The target was the IS66 family insertion sequence element accessory protein TnpB, from Alphaproteobacteria: MLMPSQGVRILVATRPVDFRKGHDGLASMVQSALAQDPFTGTVFVFRAKRADRMKILFWDGSGLVMTYKRLEKNSFIWPAIRDGVITLNSPQFEALFAGLDWRRVRSLEPRRPAAAE

The starting design was a 77-residue minibinder: SWLLKYLNSPLNKLRQLLSQAVRASGKSLKNPDEAIELLKKIGVYSEEYEKIIRENDITVNYDPDRKGMATVHVKKQ

Predicted structure:
Amino acid sequence: MLMPSQGVRILVATRPVDFRKGHDGLASMVQSALAQDPFTGTVFVFRAKRADRMKILFWDGSGLVMTYKRLEKNSFIWPAIRDGVITLNSPQFEALFAGLDWRRVRSLEPRRPAAAE
Amino acid sequence: SWLLKYLNSPLNKLRQLLSQAVRASGKSLKNPDEAIELLKKIGVYSEEYEKIIRENDITVNYDPDRKGMATVHVKKQ
């Protein structure tokens, strides 16, 4: 059973990646380093060593889409560098993308008690 | 943002549904009728999706040699 309203996941890779990688290089890294499937429509967000730039990779059903954003001033507020990924909801992603503090964004949905929050 | 608007558009939602369903079945959809029948089979059919499929002559290609990639083709005229 497919649940379209719940099918969009946003994952942020916490370790910096080499931004010289193209579409296939990033997709390969998603598979090999993140143990994720790059062809599911999950949105993958990457940082470079410099914190002022972001690449986004996702499969839209017809192709891999890669978007590159560089802030003119300041840097994105990235999660701590760790192994693997973190999950953002849509409002958190919008905040991160805008260069704002995504950690202060809360979902309007009912929340379960959670240790990760 | 433009990204979330794109991802939530009816066309993109439909492409994701068809791509995932074809990946799971391993069977290409060679014409709109096959795509519509697949949507009915998996319980996500709608008249909006049928309209999109027929207006864009949607097909889906399954490629077992490329990690089972299921690519949705839109033939806009």

The binder's first helix lay against a largely hydrophobic patch that included target Val8, Ile56, Phe58 and Phe93. Its second helix ran past target Asp37, Phe39 and the stretch from Trp59 to Ser62, which its second strand also reached. All structures here were computed, and every statement about binding reflects an assessment of those models rather than a measurement. Each trial edited the best design so far, called the template, and was compared with it.

The first trial, A70V/V72I, underperformed in silico. In the binder's second strand, Ala70 had grazed target Trp59 and Gly61, while Val72 had rested against Gly61 and shared a backbone hydrogen bond with it. The edited binder could not be placed reliably, so there were no new contacts to explain the result.

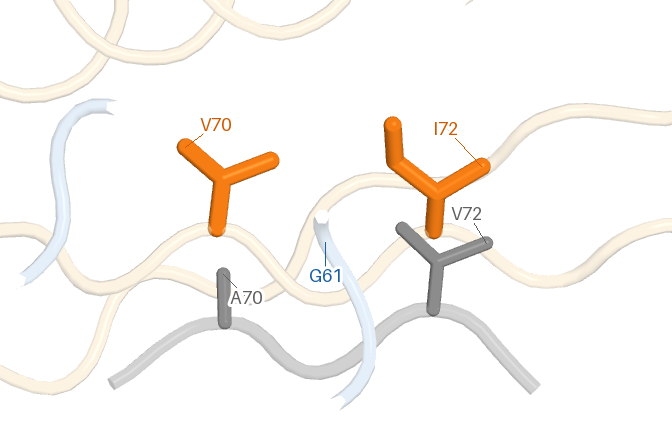
A70V/V72I is shown near target Gly61, with old side chains in gray, new ones in orange and the target in blue. Dashes in these pictures mark polar contacts in a single prediction; the text counts only contacts that most of the models share.

With L17W/M69I, the modelled interface improved. In the second helix, binder Leu17 had touched target Pro4, whereas the tryptophan lay against Met3. Binder Ile69, in a loop, kept the methionine's contacts with target Phe39 and Trp59. A broad aromatic ring may suit the target's nonpolar N-terminal segment, although neither edit was tested alone. Both entered the template.

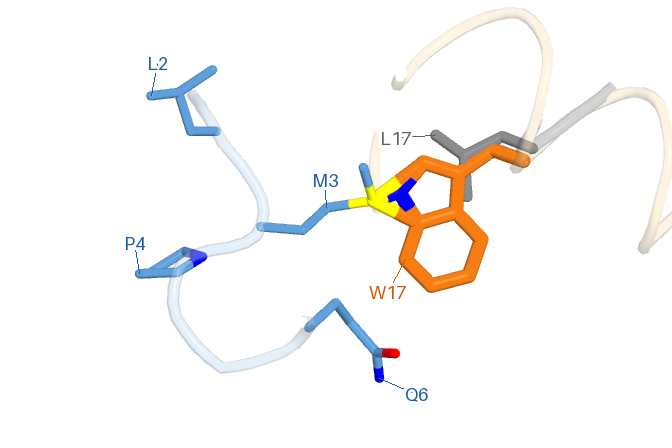
L17W is shown with target Leu2, Met3, Pro4 and Gln6.

S19N/R23M was predicted to bind far worse. In the second helix, binder Ser19 had hydrogen-bonded to target Trp59, and Arg23 had formed a salt bridge with target Asp37. The asparagine leaned on target Gly61 instead, and the methionine found no steady partner. Two polar links vanished together, so this trial could not apportion the damage.

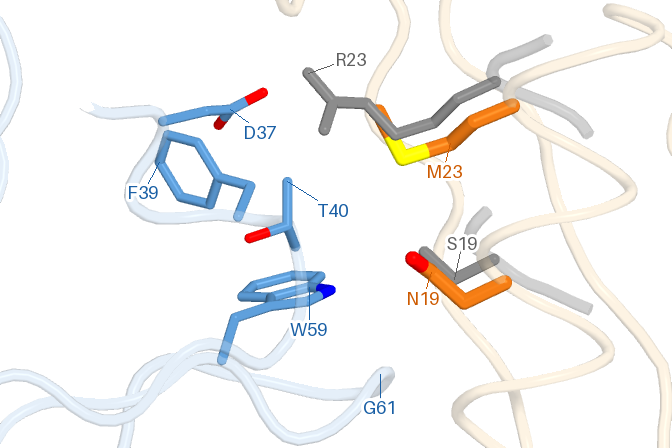
S19N/R23M is shown with target Asp37, Phe39, Thr40, Trp59 and Gly61.

Predicted binding was weaker with L7F/S46A. In the first helix, binder Phe7 retained the leucine's contacts with target Val8 and Phe58 and added Val43, while loop position 46 made no lasting contact in either form. Touching more of the target did not guarantee a better fit, and the contacts left the cause unclear.

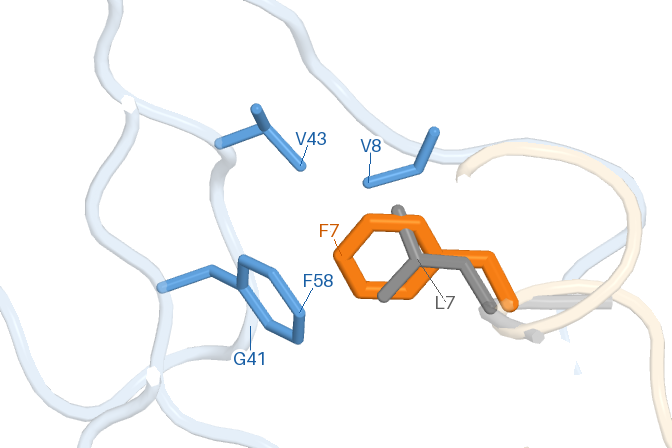
L7F is shown beside target Val8, Gly41, Val43 and Phe58.

R23M on its own was predicted to be very harmful. The salt bridge to target Asp37 gave way to a faint brush with Phe39, and a new contact between binder Trp17 and target Leu2 did not compensate. Methionine is long and flexible like arginine but uncharged, which suggested that the charge mattered. This edit alone could have accounted for the poor showing of S19N/R23M.

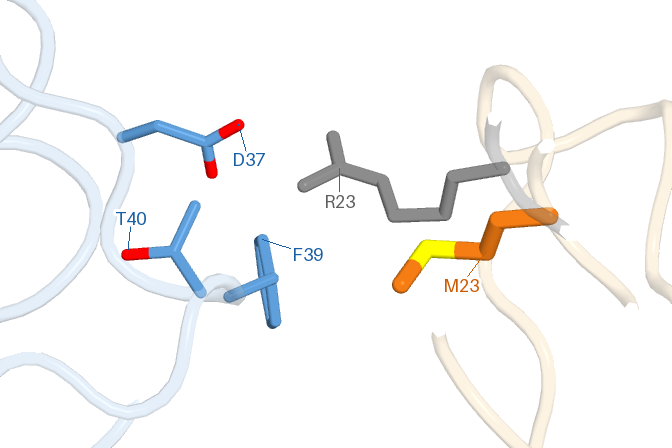
R23M is shown with target Asp37, Phe39 and Thr40.

L3I outperformed the template in silico and was carried forward. In the first helix, the isoleucine still met target Ile56 and Phe58 but gave up the leucine's contact with Phe93, while neighboring binder Leu4 gained target Ile10. Moving the side chain's branch closer to the backbone may have let the helix settle more comfortably on this hydrophobic patch.

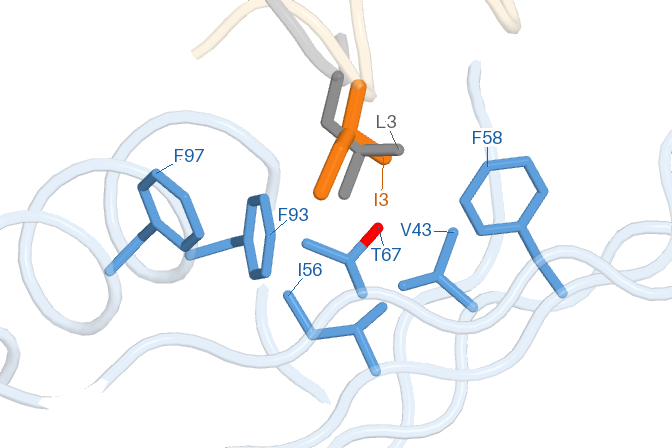
L3I is shown among target Val43, Ile56, Phe58, Thr67, Phe93 and Phe97.

The modelled interface deteriorated sharply with K13S/S19L. Binder position 13 had no stable partner before or after. Leu19 lay against target Gly61 but could not replace the serine's hydrogen bond to Trp59, and the bonds from binder Arg15 to target Ser62 and from binder Gln16 to the Trp59 backbone also disappeared. A bulkier residue at 19 plausibly disturbed this polar network, though K13S could have contributed.

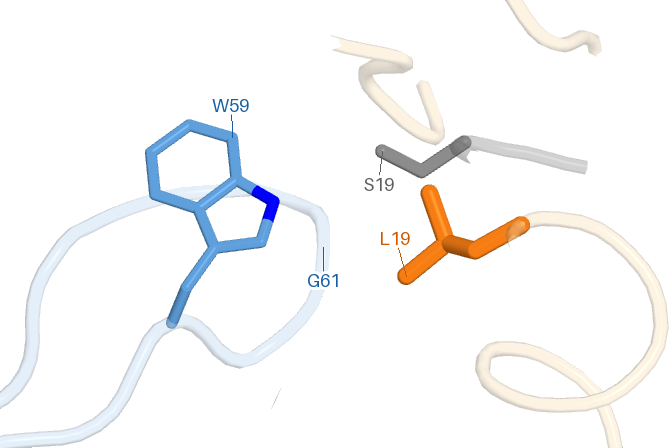
S19L is shown next to target Trp59 and Gly61.

Q20L was predicted to bind worse. Binder Gln20, in the second helix, had touched target Leu2 and hydrogen-bonded to the backbone of Phe39. Leucine rested against target Pro4 and Thr40 instead, and that packing apparently did not repay the loss of the amide's interactions.

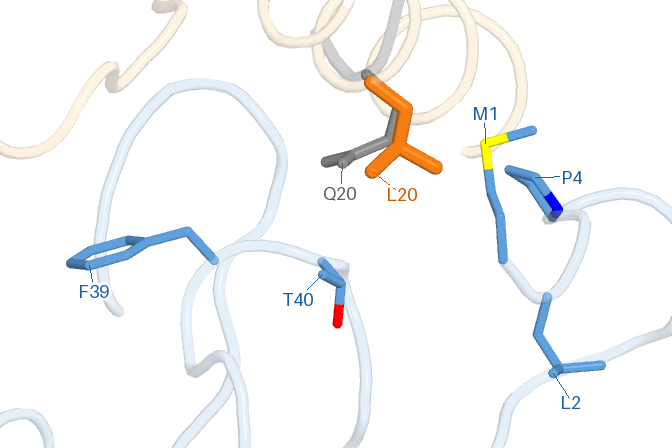
Q20L is shown with target Met1, Leu2, Pro4, Phe39 and Thr40.

N12M, in the same helix, underperformed in silico. Both side chains only skimmed target Asp60. Elsewhere, binder Trp2 gained a contact with target Phe58, while binder Arg15 lost its hydrogen bond to the Asp60 backbone, so the cost may have been indirect.

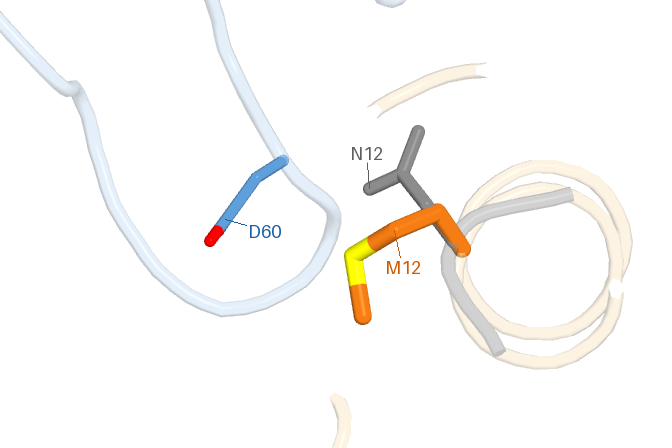
N12M is shown near target Asp60.

With R15K/Q16I, predicted binding was stronger, and the pair joined the template. Binder Lys15 preserved the salt bridge to target Asp60 and the hydrogen bond to Ser62, trading the arginine's bond to the Asp60 backbone for packing against Gly61. Binder Ile16 gave up the glutamine's bond to the target Trp59 backbone and nestled against Gly41 and Asp60. Farther away, binder Trp2 reached target Phe58, binder Leu7 reached Asp60, and the backbone of binder Val72 bonded to Ser62. Closer packing with the charge intact may explain the gain, but the credit belonged to the pair.

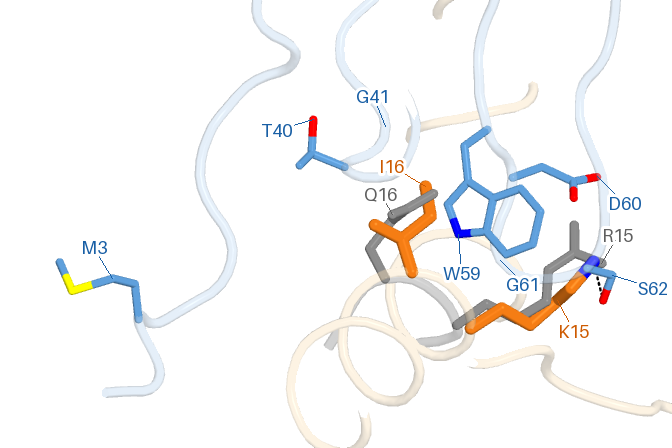
R15K/Q16I is shown with target Met3, Thr40, Gly41 and Trp59 through Ser62.

K15E/V72A made predicted binding much weaker. Binder Glu15 lost the lysine's salt bridge and hydrogen bond, and hardly reached target Asp60, Gly61 or Ser62. Binder Ala72 kept the backbone bond to Gly61 but lost the valine's packing there and the bond to Ser62. Placing a negative charge near Asp60 was a likely cause, although the smaller strand residue may have shared the blame.

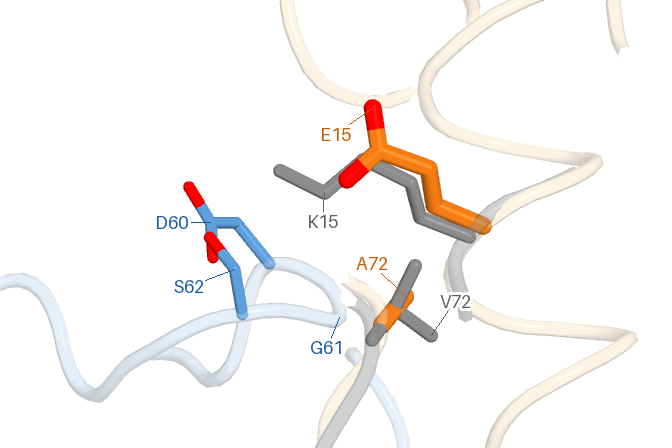
K15E/V72A is shown beside target Asp60, Gly61 and Ser62.

W17L/S19A was predicted to be harmful. In this template, binder Trp17 lay on target Pro4 and Ser19 still bonded to target Trp59, whereas neither replacement held a steady contact. Alanine is small but lacks serine's hydroxyl, hinting that small size alone was not enough at 19, though the simultaneous loss of the aromatic ring clouded that reading.

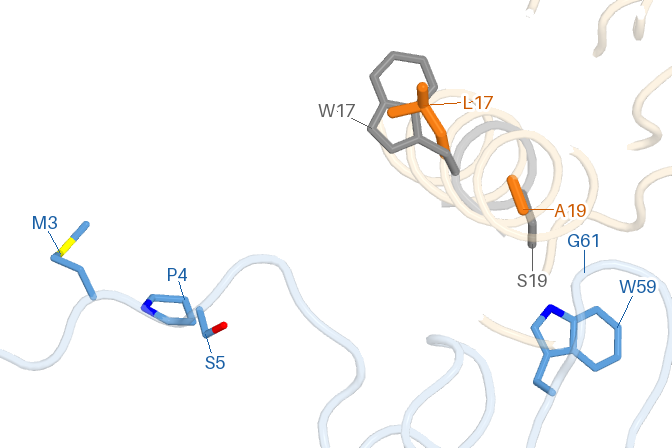
W17L/S19A is shown with target Met3, Pro4, Ser5, Trp59 and Gly61.

After K13D, the modelled interface deteriorated. Binder Lys13, in the second helix, had only brushed target Ser5, and the aspartate had no consistent partner. The backbone bond from binder Val72 to target Ser62 was also lost, but the local contacts offered little explanation.

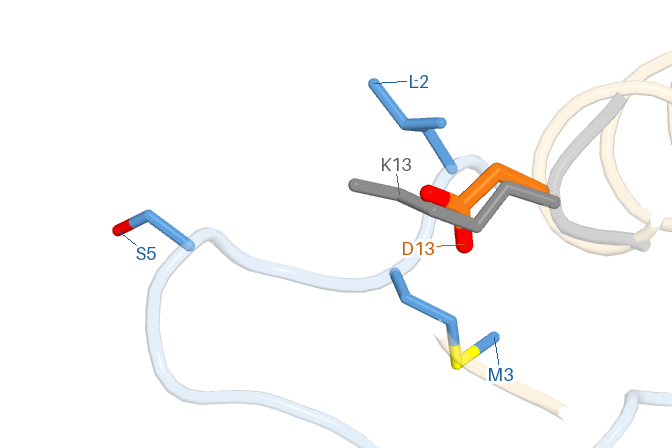
K13D is shown near target Leu2, Met3 and Ser5.

S1V/L7I underperformed by a wide margin in silico. Binder Ser1 had hydrogen-bonded to target Glu94 through both backbone and side chain, while valine offered only packing against Phe93, Glu94 and Phe97. Binder Ile7 kept target Val8 and Phe58 but lost Asp60. Binder Trp2 and Leu4 also shed hydrophobic contacts as Ile3 gained target Thr67, suggesting that one or both edits had shifted the first helix.

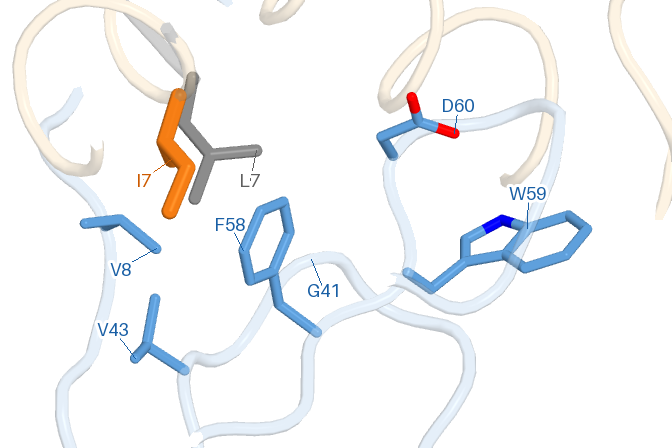
L7I is shown with target Val8, Gly41, Val43, Phe58, Trp59 and Asp60.

A70V alone was predicted to bind far worse. Like alanine, valine made only glancing contact with target Trp59 and Gly61, yet the hydrogen bonds from binder Ser19 to Trp59 and from binder Val72 to target Ser62 disappeared. The added bulk may have altered how the strand and second helix sat together, which would also fit the earlier result for A70V/V72I.

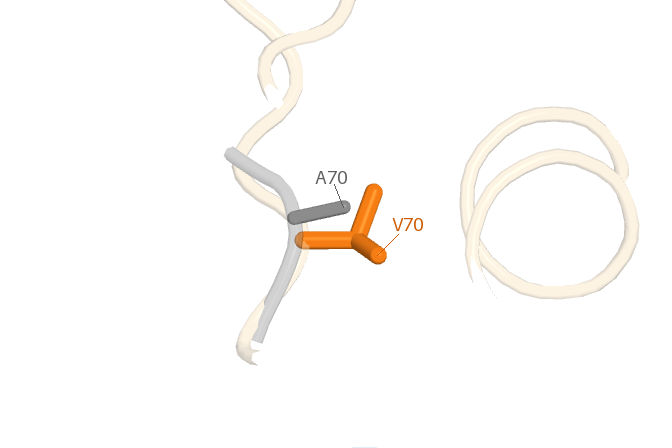
A70V is shown with no target residue close enough to be drawn.

I42L was predicted to be helpful and was kept. Binder Ile42, in the third helix, had made no steady target contact, and leucine only just reached target Met1. So faint a touch hardly explained the gain, which might instead have come from repacking within the binder.

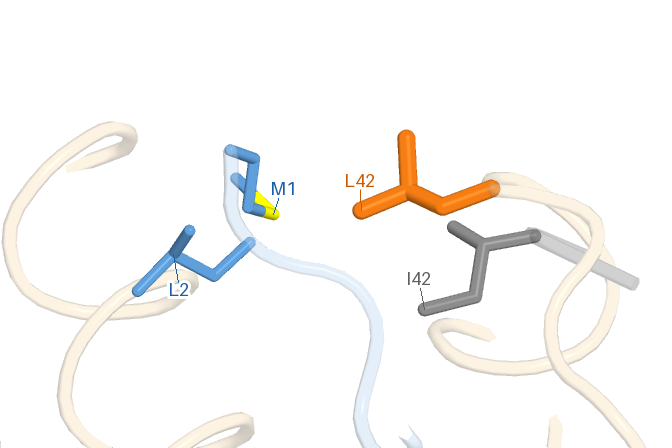
I42L is shown near target Met1 and Leu2.

The best design overall carried L3I/R15K/Q16I/L17W/I42L/M69I: SWILKYLNSPLNKLKIWLSQAVRASGKSLKNPDEAIELLKKLGVYSEEYEKIIRENDITVNYDPDRKGIATVHVKKQ

It was predicted to bind far better than the starting design, and its interface was modelled with confidence. Binder Trp17 now lay against target Met1, Leu2 and Pro4, with binder Val44 and Tyr49 also meeting Pro4.

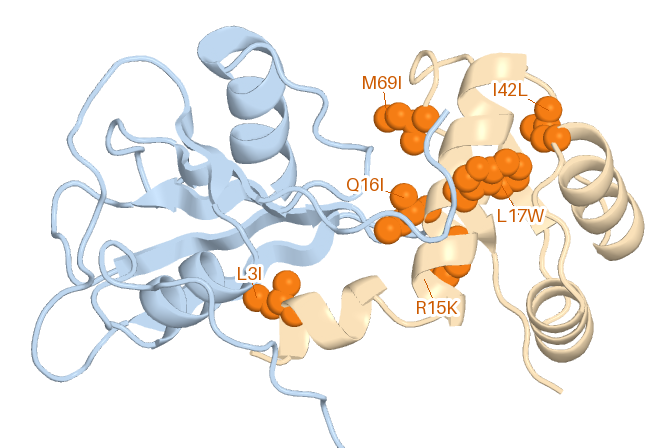
The whole final complex is shown with the target in pale blue, the binder in pale orange and side chains that differ from the start as orange spheres.

Taken together, the predictions favored a hydrophobic first helix, with binder Trp2, Ile3, Leu4, Tyr6 and Leu7 covering the patch around target Phe58, and binder Ser1 hydrogen-bonding to target Glu94. In the second helix, they favored positive charges at 15 and 23, facing target Asp60 and Asp37, a small hydroxyl-bearing residue at 19 for target Trp59, and glutamine over leucine at 20. Nonpolar packing surrounded these polar links: binder Ile16 near target Gly41, Trp17 on the target's N-terminus, and Ile69 on target Phe39 and Trp59, although each arrived as part of a pair. The models also preferred leucine at binder position 42, a compact alanine at 70, and Val72 pairing its backbone with target Gly61.

The clearest things to avoid, judging from single edits, were removing the charge at binder position 23 and enlarging Ala70 to valine, followed by methionine at 12, aspartate at 13 and leucine at 20. Paired edits argued less directly against reversing the charge at 15 or replacing Ser1, Leu7, Ser19 or Val72.